Target, a Uma2 family endonuclease from Cyanophyceae: MKTQGTGYATAITLTQKLLEKQLGDKVLVRSQLPIQLGDSQPKSAIAVVVPDVLRYAGSHPVASEIYLLIEIADNNTLANDCEILGKRYARSKIEEYWVLDINGRQLHVFREPADDGYQSQMILSEDATVAILAFSNCTFTVREMLQP

Starting design, an 84-residue minibinder: DKIEKVQKKFEELAKEGKGVVFKLRLKGGQKYVFPQSEDALKVLSKYLSKEDLAELEKAWKSVDINNPEDHRKLISLLISLLKK

Computed backbone of the complex, before any changes:
């Protein structure tokens, strides 16, 4: 489990508030809670999943219930989150995975999962915009997920 | 060749951290880097005719940043133009 400094905690809070504001009841946003990947139950920084709360009273979200996973990375964790964890999520068929680099102030967007990893990656500067594939009409500026 | 030279310069531009950088795997397994910037267009002007560059710029302007297939089409077009 990552040690949670104030930069990490701030990025989680900003991102969760942003997603809840823009997506409302279309999703459930879960932070630092488990997901179900085969026999393992890793925790993600943020998971955007099929609503509602009671859906997960008996089981954690599986890949088909996950619209987006987000990790928050610093200089020490960026490579692992993009390469190691990214390949794990791609093999598990997680359709969309983001890594927010709080030091570089960039967003890595991974899409098109395959057994050898995600086939598409974008690297977005803080003034760029993005939308979640499943909610293409809701756009975000990367800076909104980062402290000023 | 032209593709290799362009990719080396695009990788250098991608390290500058400005704008949007696409990294996509095409059919056949090769990954390509494409920074979406004016500097990338300036690099391409050294390798493409005015007509080919105009065709690429039109495709570039029609790209939905959130659609990987649009990114693939753009990169595939670039590769075909550089192979001419």
């Amino acid at each position: 489990m990552k040690t949670q400094g104030t930069g990490y905690a701030t990025a989680i809070t900003l991102t969760q508030k942003l997603l809840e504001k823009q997506l409302g009841d279309k999703v459930l946003v879960r932070s630092q809670l488990p997901i179900q990947l085969g026999d393992s139950q890793p925790k993600s920084a943020i998971a955007v999943v099929v609503p509602d709360v009671l859906r997960y009273a008996g089981s954690h979200p599986v890949a088909s219930e996950i619209y987006l996973l987000i990790e928050i990375a610093d200089n020490n964790t960026l490579a692992n989150d993009c390469e190691i964890l990214g390949k794990r999520y791609a093999r598990s068929k997680i359709e969309e995975y983001w890594v927010l680099d709080i030091n570089g102030r960039q967003l890595h967007v991974f899409r098109e999962p395959a057994d050898d990893g995600y086939q598409s990656q974008m690297i977005l500067s803080e003034d760029a915009t993005v939308a979640i594939l499943a909610f293409s009409n809701c756009t975000f500026t990367v800076r909104e997920m980062l402290q000023p | 060749d032209k593709i290799e030279k362009v990719q080396k310069k695009f990788e250098e531009l991608a390290k500058e951290g400005k704008g949007v950088v696409f990294k996509l795997r095409l059919k056949g397994g090769q990954k390509y880097v494409f920074p979406q910037s004016e500097d990338a267009l300036k690099v391409l002007s050294k390798y493409l005719s005015k007509e080919d560059l105009a065709e690429l710029e039109k495709a570039w302007k029609s790209v939905d940043i959130n659609n990987p297939e649009d990114h693939r089409k753009l990169i595939s077009l670039l590769i075909s133009l550089l192979k001419k």

The site centers on a target strand running from Y118 to L124. Binder strand 1 pairs with it through backbone hydrogen bonds from V21, K23 and R25 to target I123, Q121 and Q119. Binder helix 4 and the loop before it reach target R111, E112, M122 and A131. Throughout, residues numbered above 100 are the target's, and the rest are the binder's.

All structures are computational predictions, and all outcomes are calculated from their interfaces rather than measured. Each round edits the incumbent, the best design so far, and is compared with it.

## Round 1: V21N/R25H

V21 pairs with target I123 through its backbone. R25 pairs with Q119, which it also lies against and hydrogen-bonds through a side chain. The variant ranks far lower. Backbone pairing survives, but H25 loses the additional bond, probably for lack of reach, and asparagine may suit the strand less well than valine.

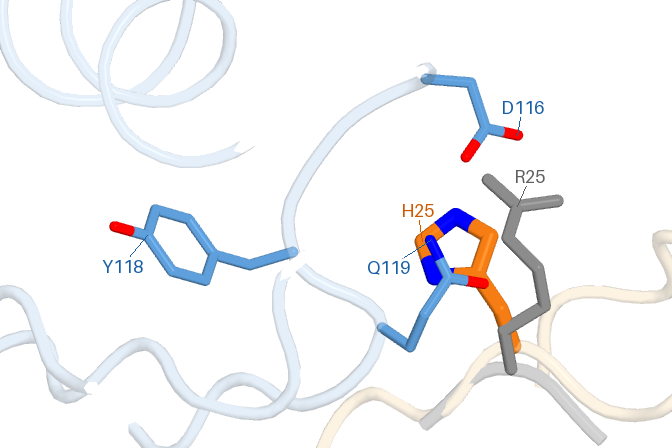
R25H near target D116, Y118 and Q119, with the old side chain gray, the new one orange and target residues blue. Here and below, any dashes link polar atoms that lie close in one sampled model; the text follows the consensus of the predictions, so the two can differ.

## Round 2: G19L/H71Y

Loop residue G19 hydrogen-bonds to target S125 through its backbone, and H71 in helix 4 rests on M122. These edits are predicted to be deleterious. Y71 keeps its contact and adds a bond to S120, but L19 no longer bonds to S125. The loop may need glycine's flexibility.

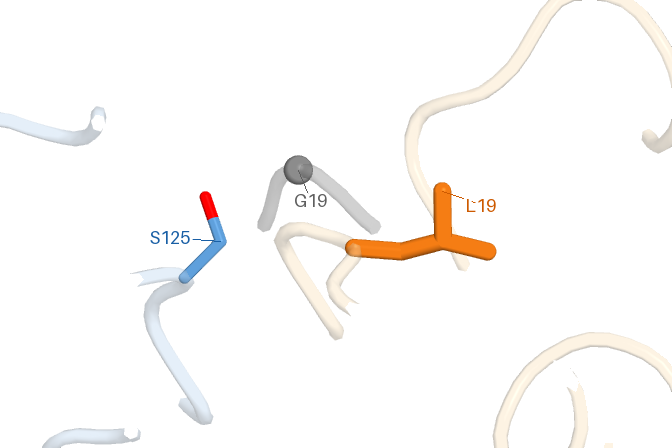
G19L beside target S125.

## Round 3: I65V/N66I

In the loop before helix 4, I65 grazes target M122, while N66 hydrogen-bonds to R111 and the A131 backbone. The pair is expected to reduce affinity. V65 remains marginal, and I66 keeps only its backbone bond to R111. Removing the amide that made the other bonds is the likely cost.

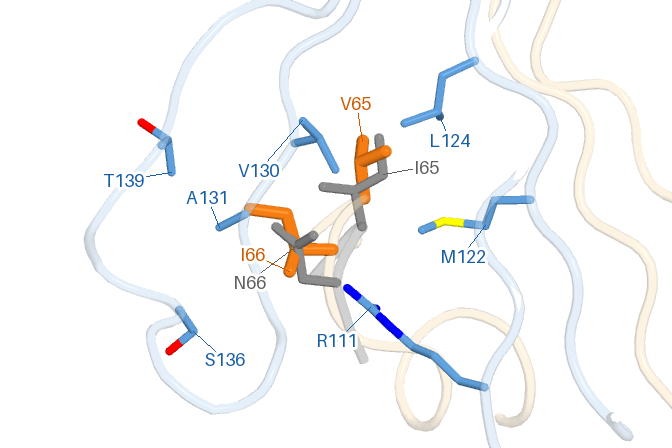
N66I and I65V near target R111, M122 and A131.

## Round 4: V20W/F22G

V20, just before strand 1, lies against target L124, and F22 against M122. By the score, the result is far inferior, and no reliable binding pose emerges. Tryptophan may crowd the site, while glycine removes a hydrophobic contact and could loosen the strand.

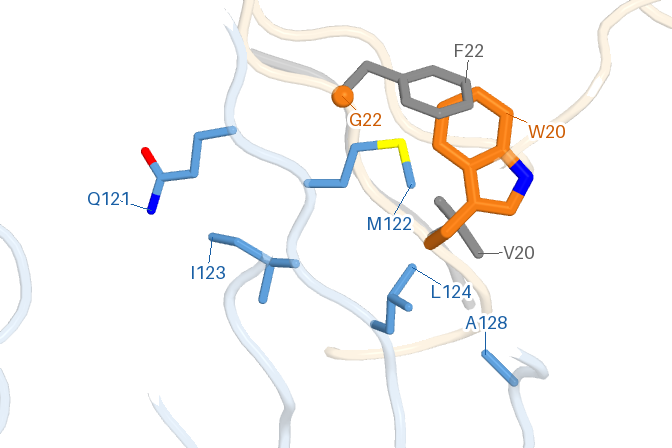
V20W and F22G by target M122, I123 and L124.

## Round 5: G17A/K23E

Loop residue G17 brushes target Q106 and S125. K23 pairs with Q121 and stretches across Q121 and I123. A large reduction in affinity is expected. A17 stays peripheral, while E23 keeps Q121 but loses I123. A short, charged side chain plausibly covers that hydrophobic residue poorly.

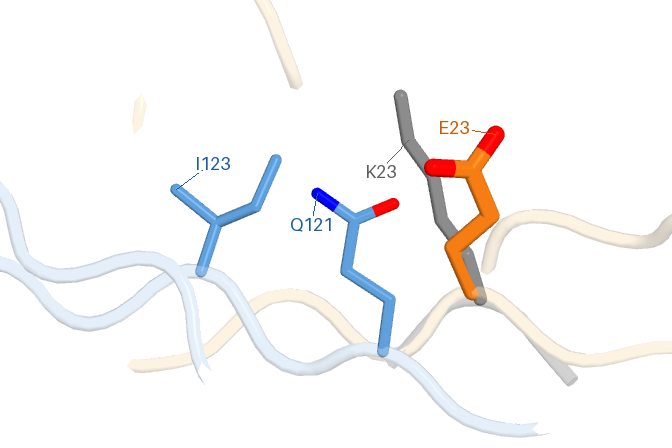
K23E beside target Q121 and I123.

## Round 6: V20N/K23I

V20 offers target L124 a nonpolar contact, and K23 lies over Q121 and I123. The variant ranks far higher and becomes the incumbent.

N20 stays against L124 and adds hydrogen bonds to the backbone and side chain of S125. I23 keeps lysine's contacts with a branched, hydrophobic side chain well suited to a strand. V21 now rests on I123 and R25 bonds to Q121, although G19 loses its bond to the S125 backbone and L24 eases off S120. Either edit, or both, could explain the gain.

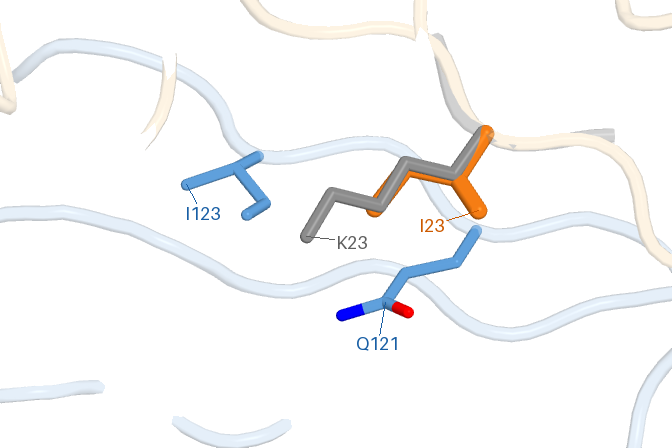
K23I beside target Q121 and I123.

## Round 7: N20D/L24V

N20 bonds to target S125 and touches L124, while L24 in strand 1 only skims Q119. The change is predicted to be neutral, so the incumbent stays. D20 reproduces asparagine's contacts, suggesting that a short hydrogen-bond acceptor is what counts. V24 has little contact, and R25 loses its bond to Q121.

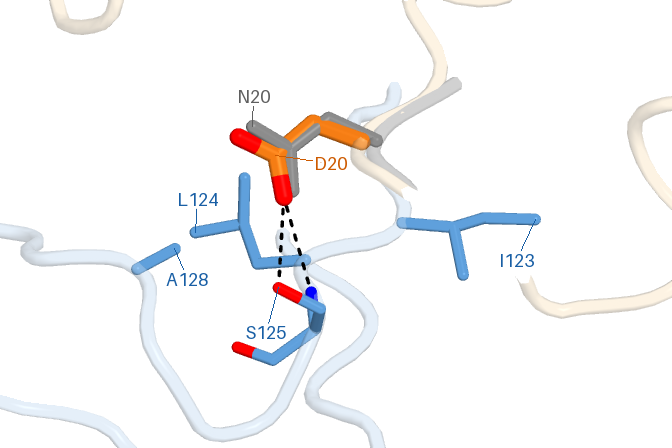
N20D near target L124 and S125.

## Round 8: N20M/N66V

N20 bonds to target S125, while N66 in this incumbent only brushes R111, V130 and A131. The design ranks lower. V66 settles against A131 and S136, but M20 keeps only L124, and I23 slips off I123. The missing S125 bonds probably outweigh the added packing.

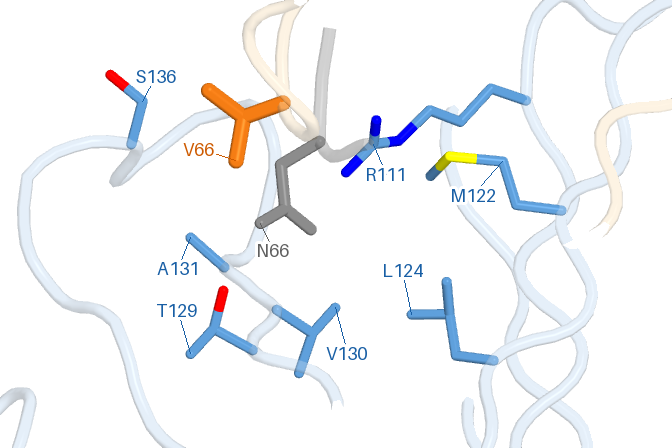
N66V near target R111, A131 and S136.

## Round 9: R25L/P68E

R25 runs along target Q119 and bonds to Q121. P68 in helix 4 lightly touches R111 and S120. The edits are predicted to be strongly deleterious. L25 retains Q119 but cannot bond to Q121. E68 gains a salt bridge with R111 and a bond to S120, yet sits close to E112, where like-charge repulsion may cancel the benefit.

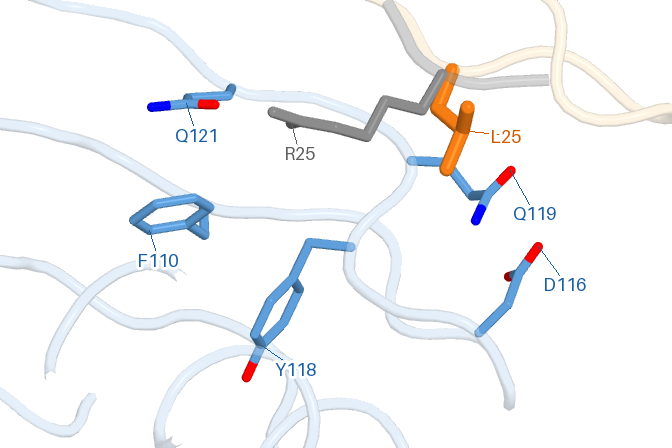
R25L near target D116, Q119 and Q121.

## Round 10: F22Y/I65T

F22 rests on target M122, and I65 now on L124. The variant ranks about level and is not kept. Both contacts persist, and T65 adds a hydrogen bond to the T129 backbone. Similar shapes seem to accommodate the added hydroxyls.

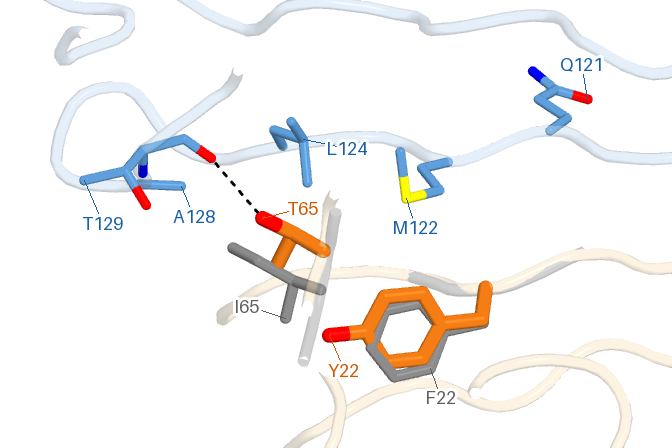
I65T and F22Y near target M122, L124 and T129.

## Round 11: N20L/P68Q

N20 bonds to target S125 beside L124, and P68 grazes R111 and S120. This design is inferior by the score. Q68 hydrogen-bonds to both of proline's neighbors, and L20 contacts M122 and L124 but gives up S125. As with methionine, nonpolar contact at position 20 appears a poor trade, though losing proline may also matter.

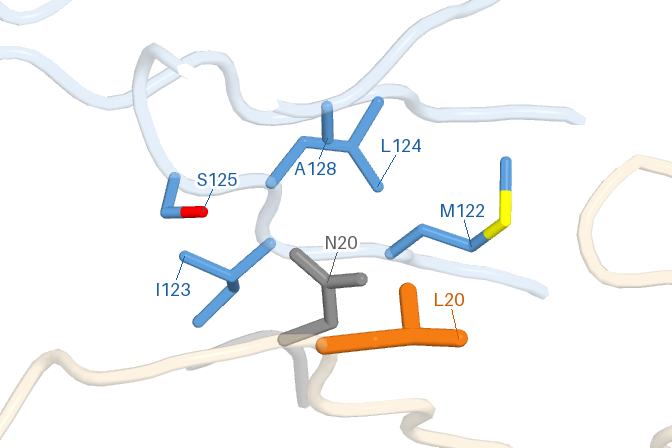
N20L near target M122, L124 and S125.

## Round 12: A14R/L24V

A14 in helix 1 has no lasting target contact, and L24 skims Q119. The pair is expected to enhance affinity, and both edits enter the incumbent.

R14 reaches target I123, presumably with the nonpolar part of its long side chain. V24 only brushes Q119 and S120, while R25 exchanges its Q121 bond for a salt bridge with D116. Since L24V was part of a neutral pair in round 7, A14R is the likelier contributor, but it is never tested alone.

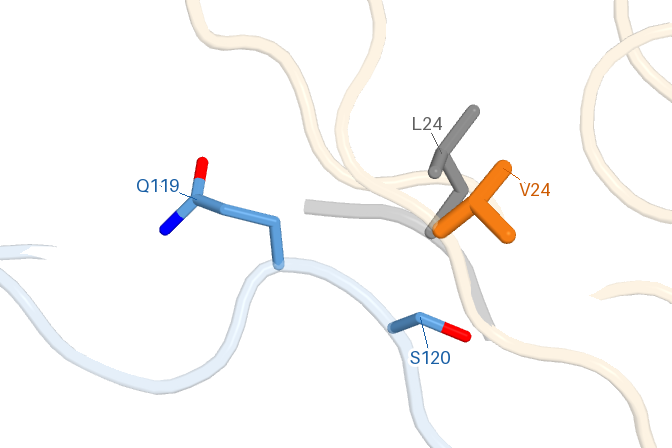
L24V beside target Q119 and S120.

## Round 13: A40G/K84R

Neither A40 in helix 2 nor the terminal K84 steadily touches the target. The variant ranks lower. The new residues also stay clear, yet V21 loses its packing against I123 and F22 leaves M122, while V24 gains S120. The effect looks indirect, perhaps from glycine weakening the helix.

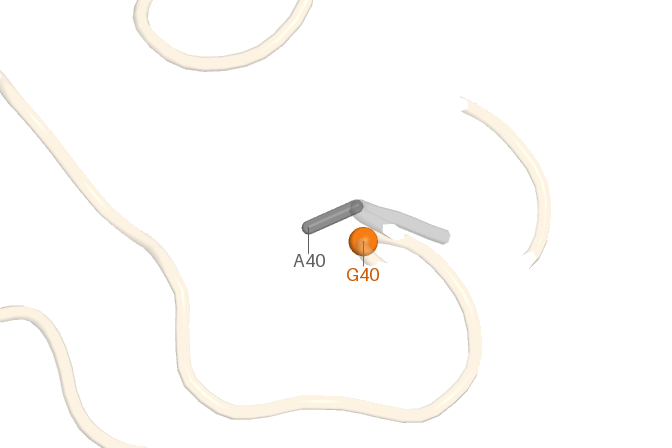
A40G, with no target residue close enough to draw.

## Round 14: K9E/D70Q

K9 in helix 1 and D70 in helix 4 have no persistent target contacts. Predicted affinity is essentially unchanged, and the incumbent stands. E9 and Q70 make none either, which probably explains why the charge changes are tolerated.

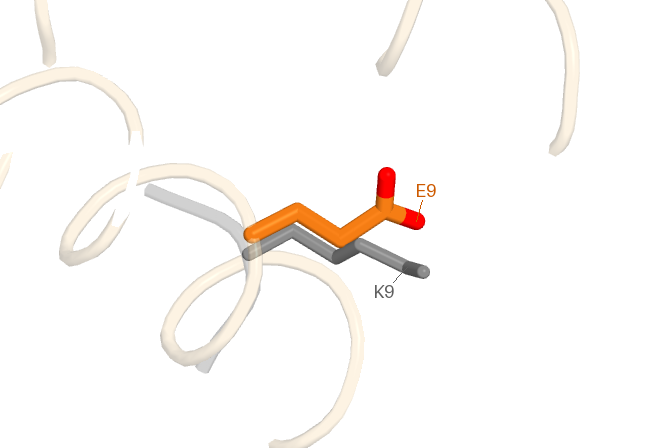
K9E, with no target residue within drawing range.

## Round 15: I23Y/R25G

I23 covers target Q121 and I123, while R25 engages D116 and Q119. The result is far inferior by the score. Y23 preserves isoleucine's contacts, but G25 retains only backbone pairing. K31 gains a bond to the Y118 backbone, and P68 leaves R111. Loss of the arginine side chain is the most evident explanation.

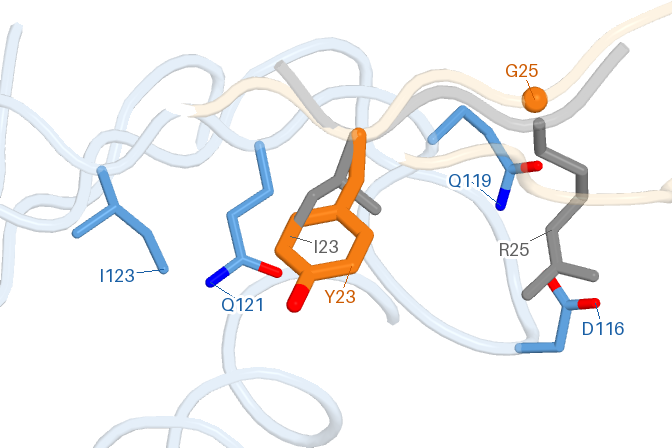
I23Y and R25G near target D116, Q119, Q121 and I123.

## Round 16: I3V/H71V

I3 in helix 1 has no steady target contact, and H71 leans on M122. The edits are predicted to be neutral and are dropped. Neither valine holds a contact, but I65 moves onto M122 and takes over N66's backbone bond to R111, while P68 trades S120 for L133. This rearrangement may compensate for the histidine.

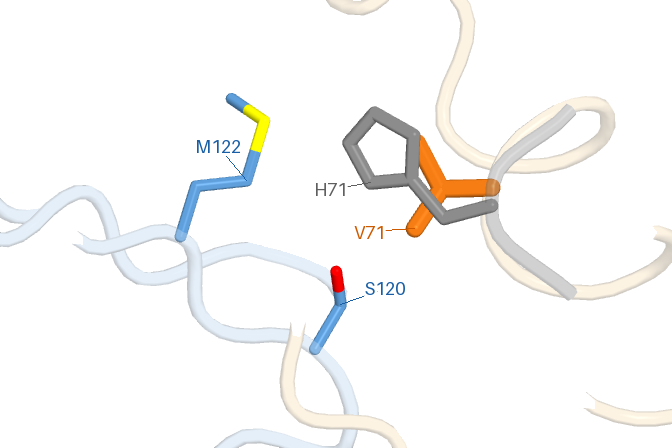
H71V near target S120 and M122.

## Round 17: I23Q/N66W

I23 spans target Q121 and I123, and N66 bonds to R111 and the A131 backbone. Affinity is expected to fall sharply. Q23 adds a bond to Q121 but leaves I123. W66 spreads over M122, L124, T129 and V130 and loses A131. V21 and F22 lose their packing and R25 its salt bridge, suggesting that the new contacts come at the strand's expense.

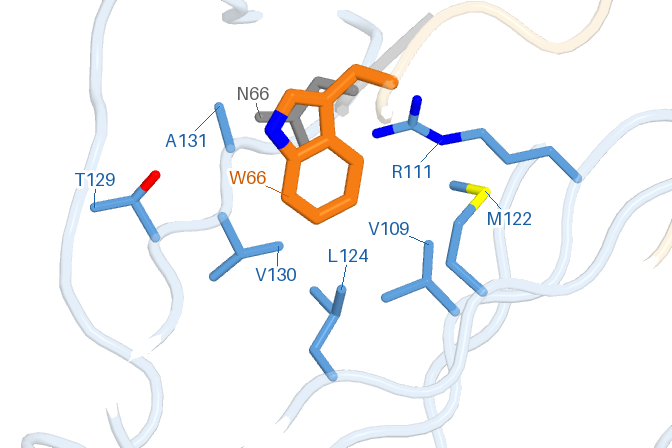
N66W among target R111, M122, L124, T129 and V130.

## Round 18: G17E/F22S

The G17 backbone now bonds to target Q106, and F22 rests on M122. The variant ranks much lower. E17 loses contact, though K18 picks up the Q106 bond. S22 merely grazes Q121, and P68 leaves S120. Serine is probably too small and polar to replace the ring against M122.

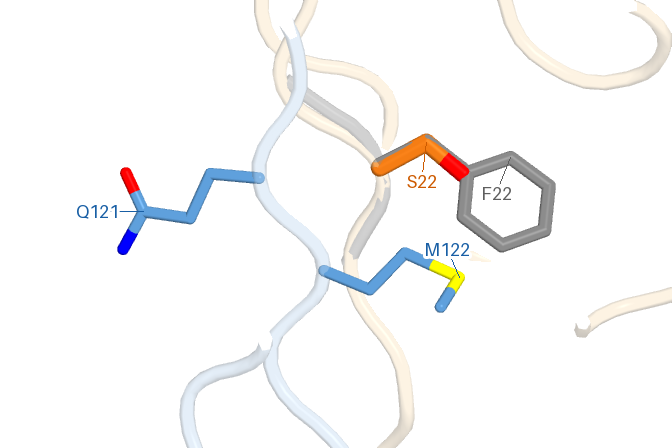
F22S beside target Q121 and M122.

## Round 19: N66F/P68W

N66 bonds to target R111 and A131, while P68 nestles against R111, E112 and S120. The pair is predicted to be deleterious. F66 contacts T129, V130 and T139, and W68 spreads across V109, R111 and S120 to M122. However, the hydrogen bonds at position 66 and the R25–D116 salt bridge disappear, and the broader packing apparently does not repay them.

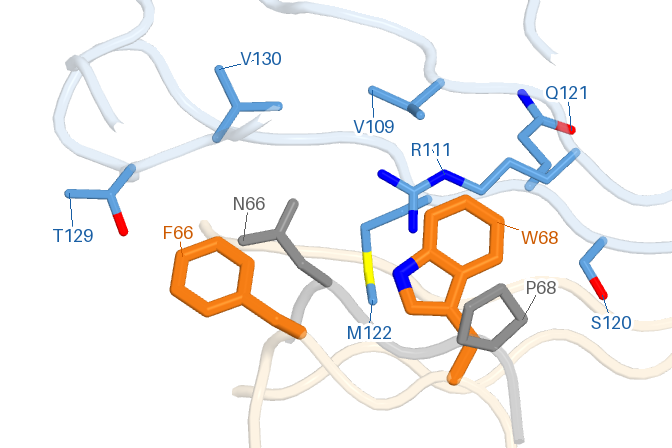
N66F and P68W near target R111, S120, M122 and V130.

## What the target favors

The best design comes from round 12 and carries A14R/V20N/K23I/L24V. It ranks far higher than the start, with a confidently predicted interface.

Final sequence: DKIEKVQKKFEELRKEGKGNVFIVRLKGGQKYVFPQSEDALKVLSKYLSKEDLAELEKAWKSVDINNPEDHRKLISLLISLLKK

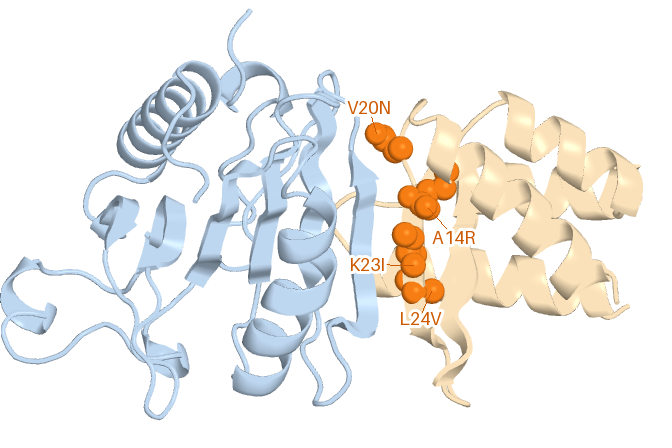
The final complex, with the target pale blue, the binder pale orange and the side chains that differ from the start as orange spheres.

Because every round pairs two edits, preferences at single positions are inferences. The predictions favor a binder strand paired with target Q119, Q121 and I123 through positions 25, 23 and 21. Along it, they favor arginine at 25 to reach D116 and Q119, an aromatic ring at 22 against M122, and nonpolar cover for I123 from V21, I23 and the stem of R14. Position 20 does best with a short acceptor, asparagine or aspartate, for S125.

Beside the strand, the predictions favor keeping N66 for R111 and A131, and the compact P68. R72 provides a salt bridge to E112 but is never varied. Positions 24, 65 and 71 appear to tolerate some smaller side chains.

The changes to avoid, by these predictions, are small residues at 22, glutamate or glutamine at 23, hydrophobic replacements at 20 or 66, larger residues at 68, and loss of R25. Replacing G17 or G19 also appears only in lower-ranked designs.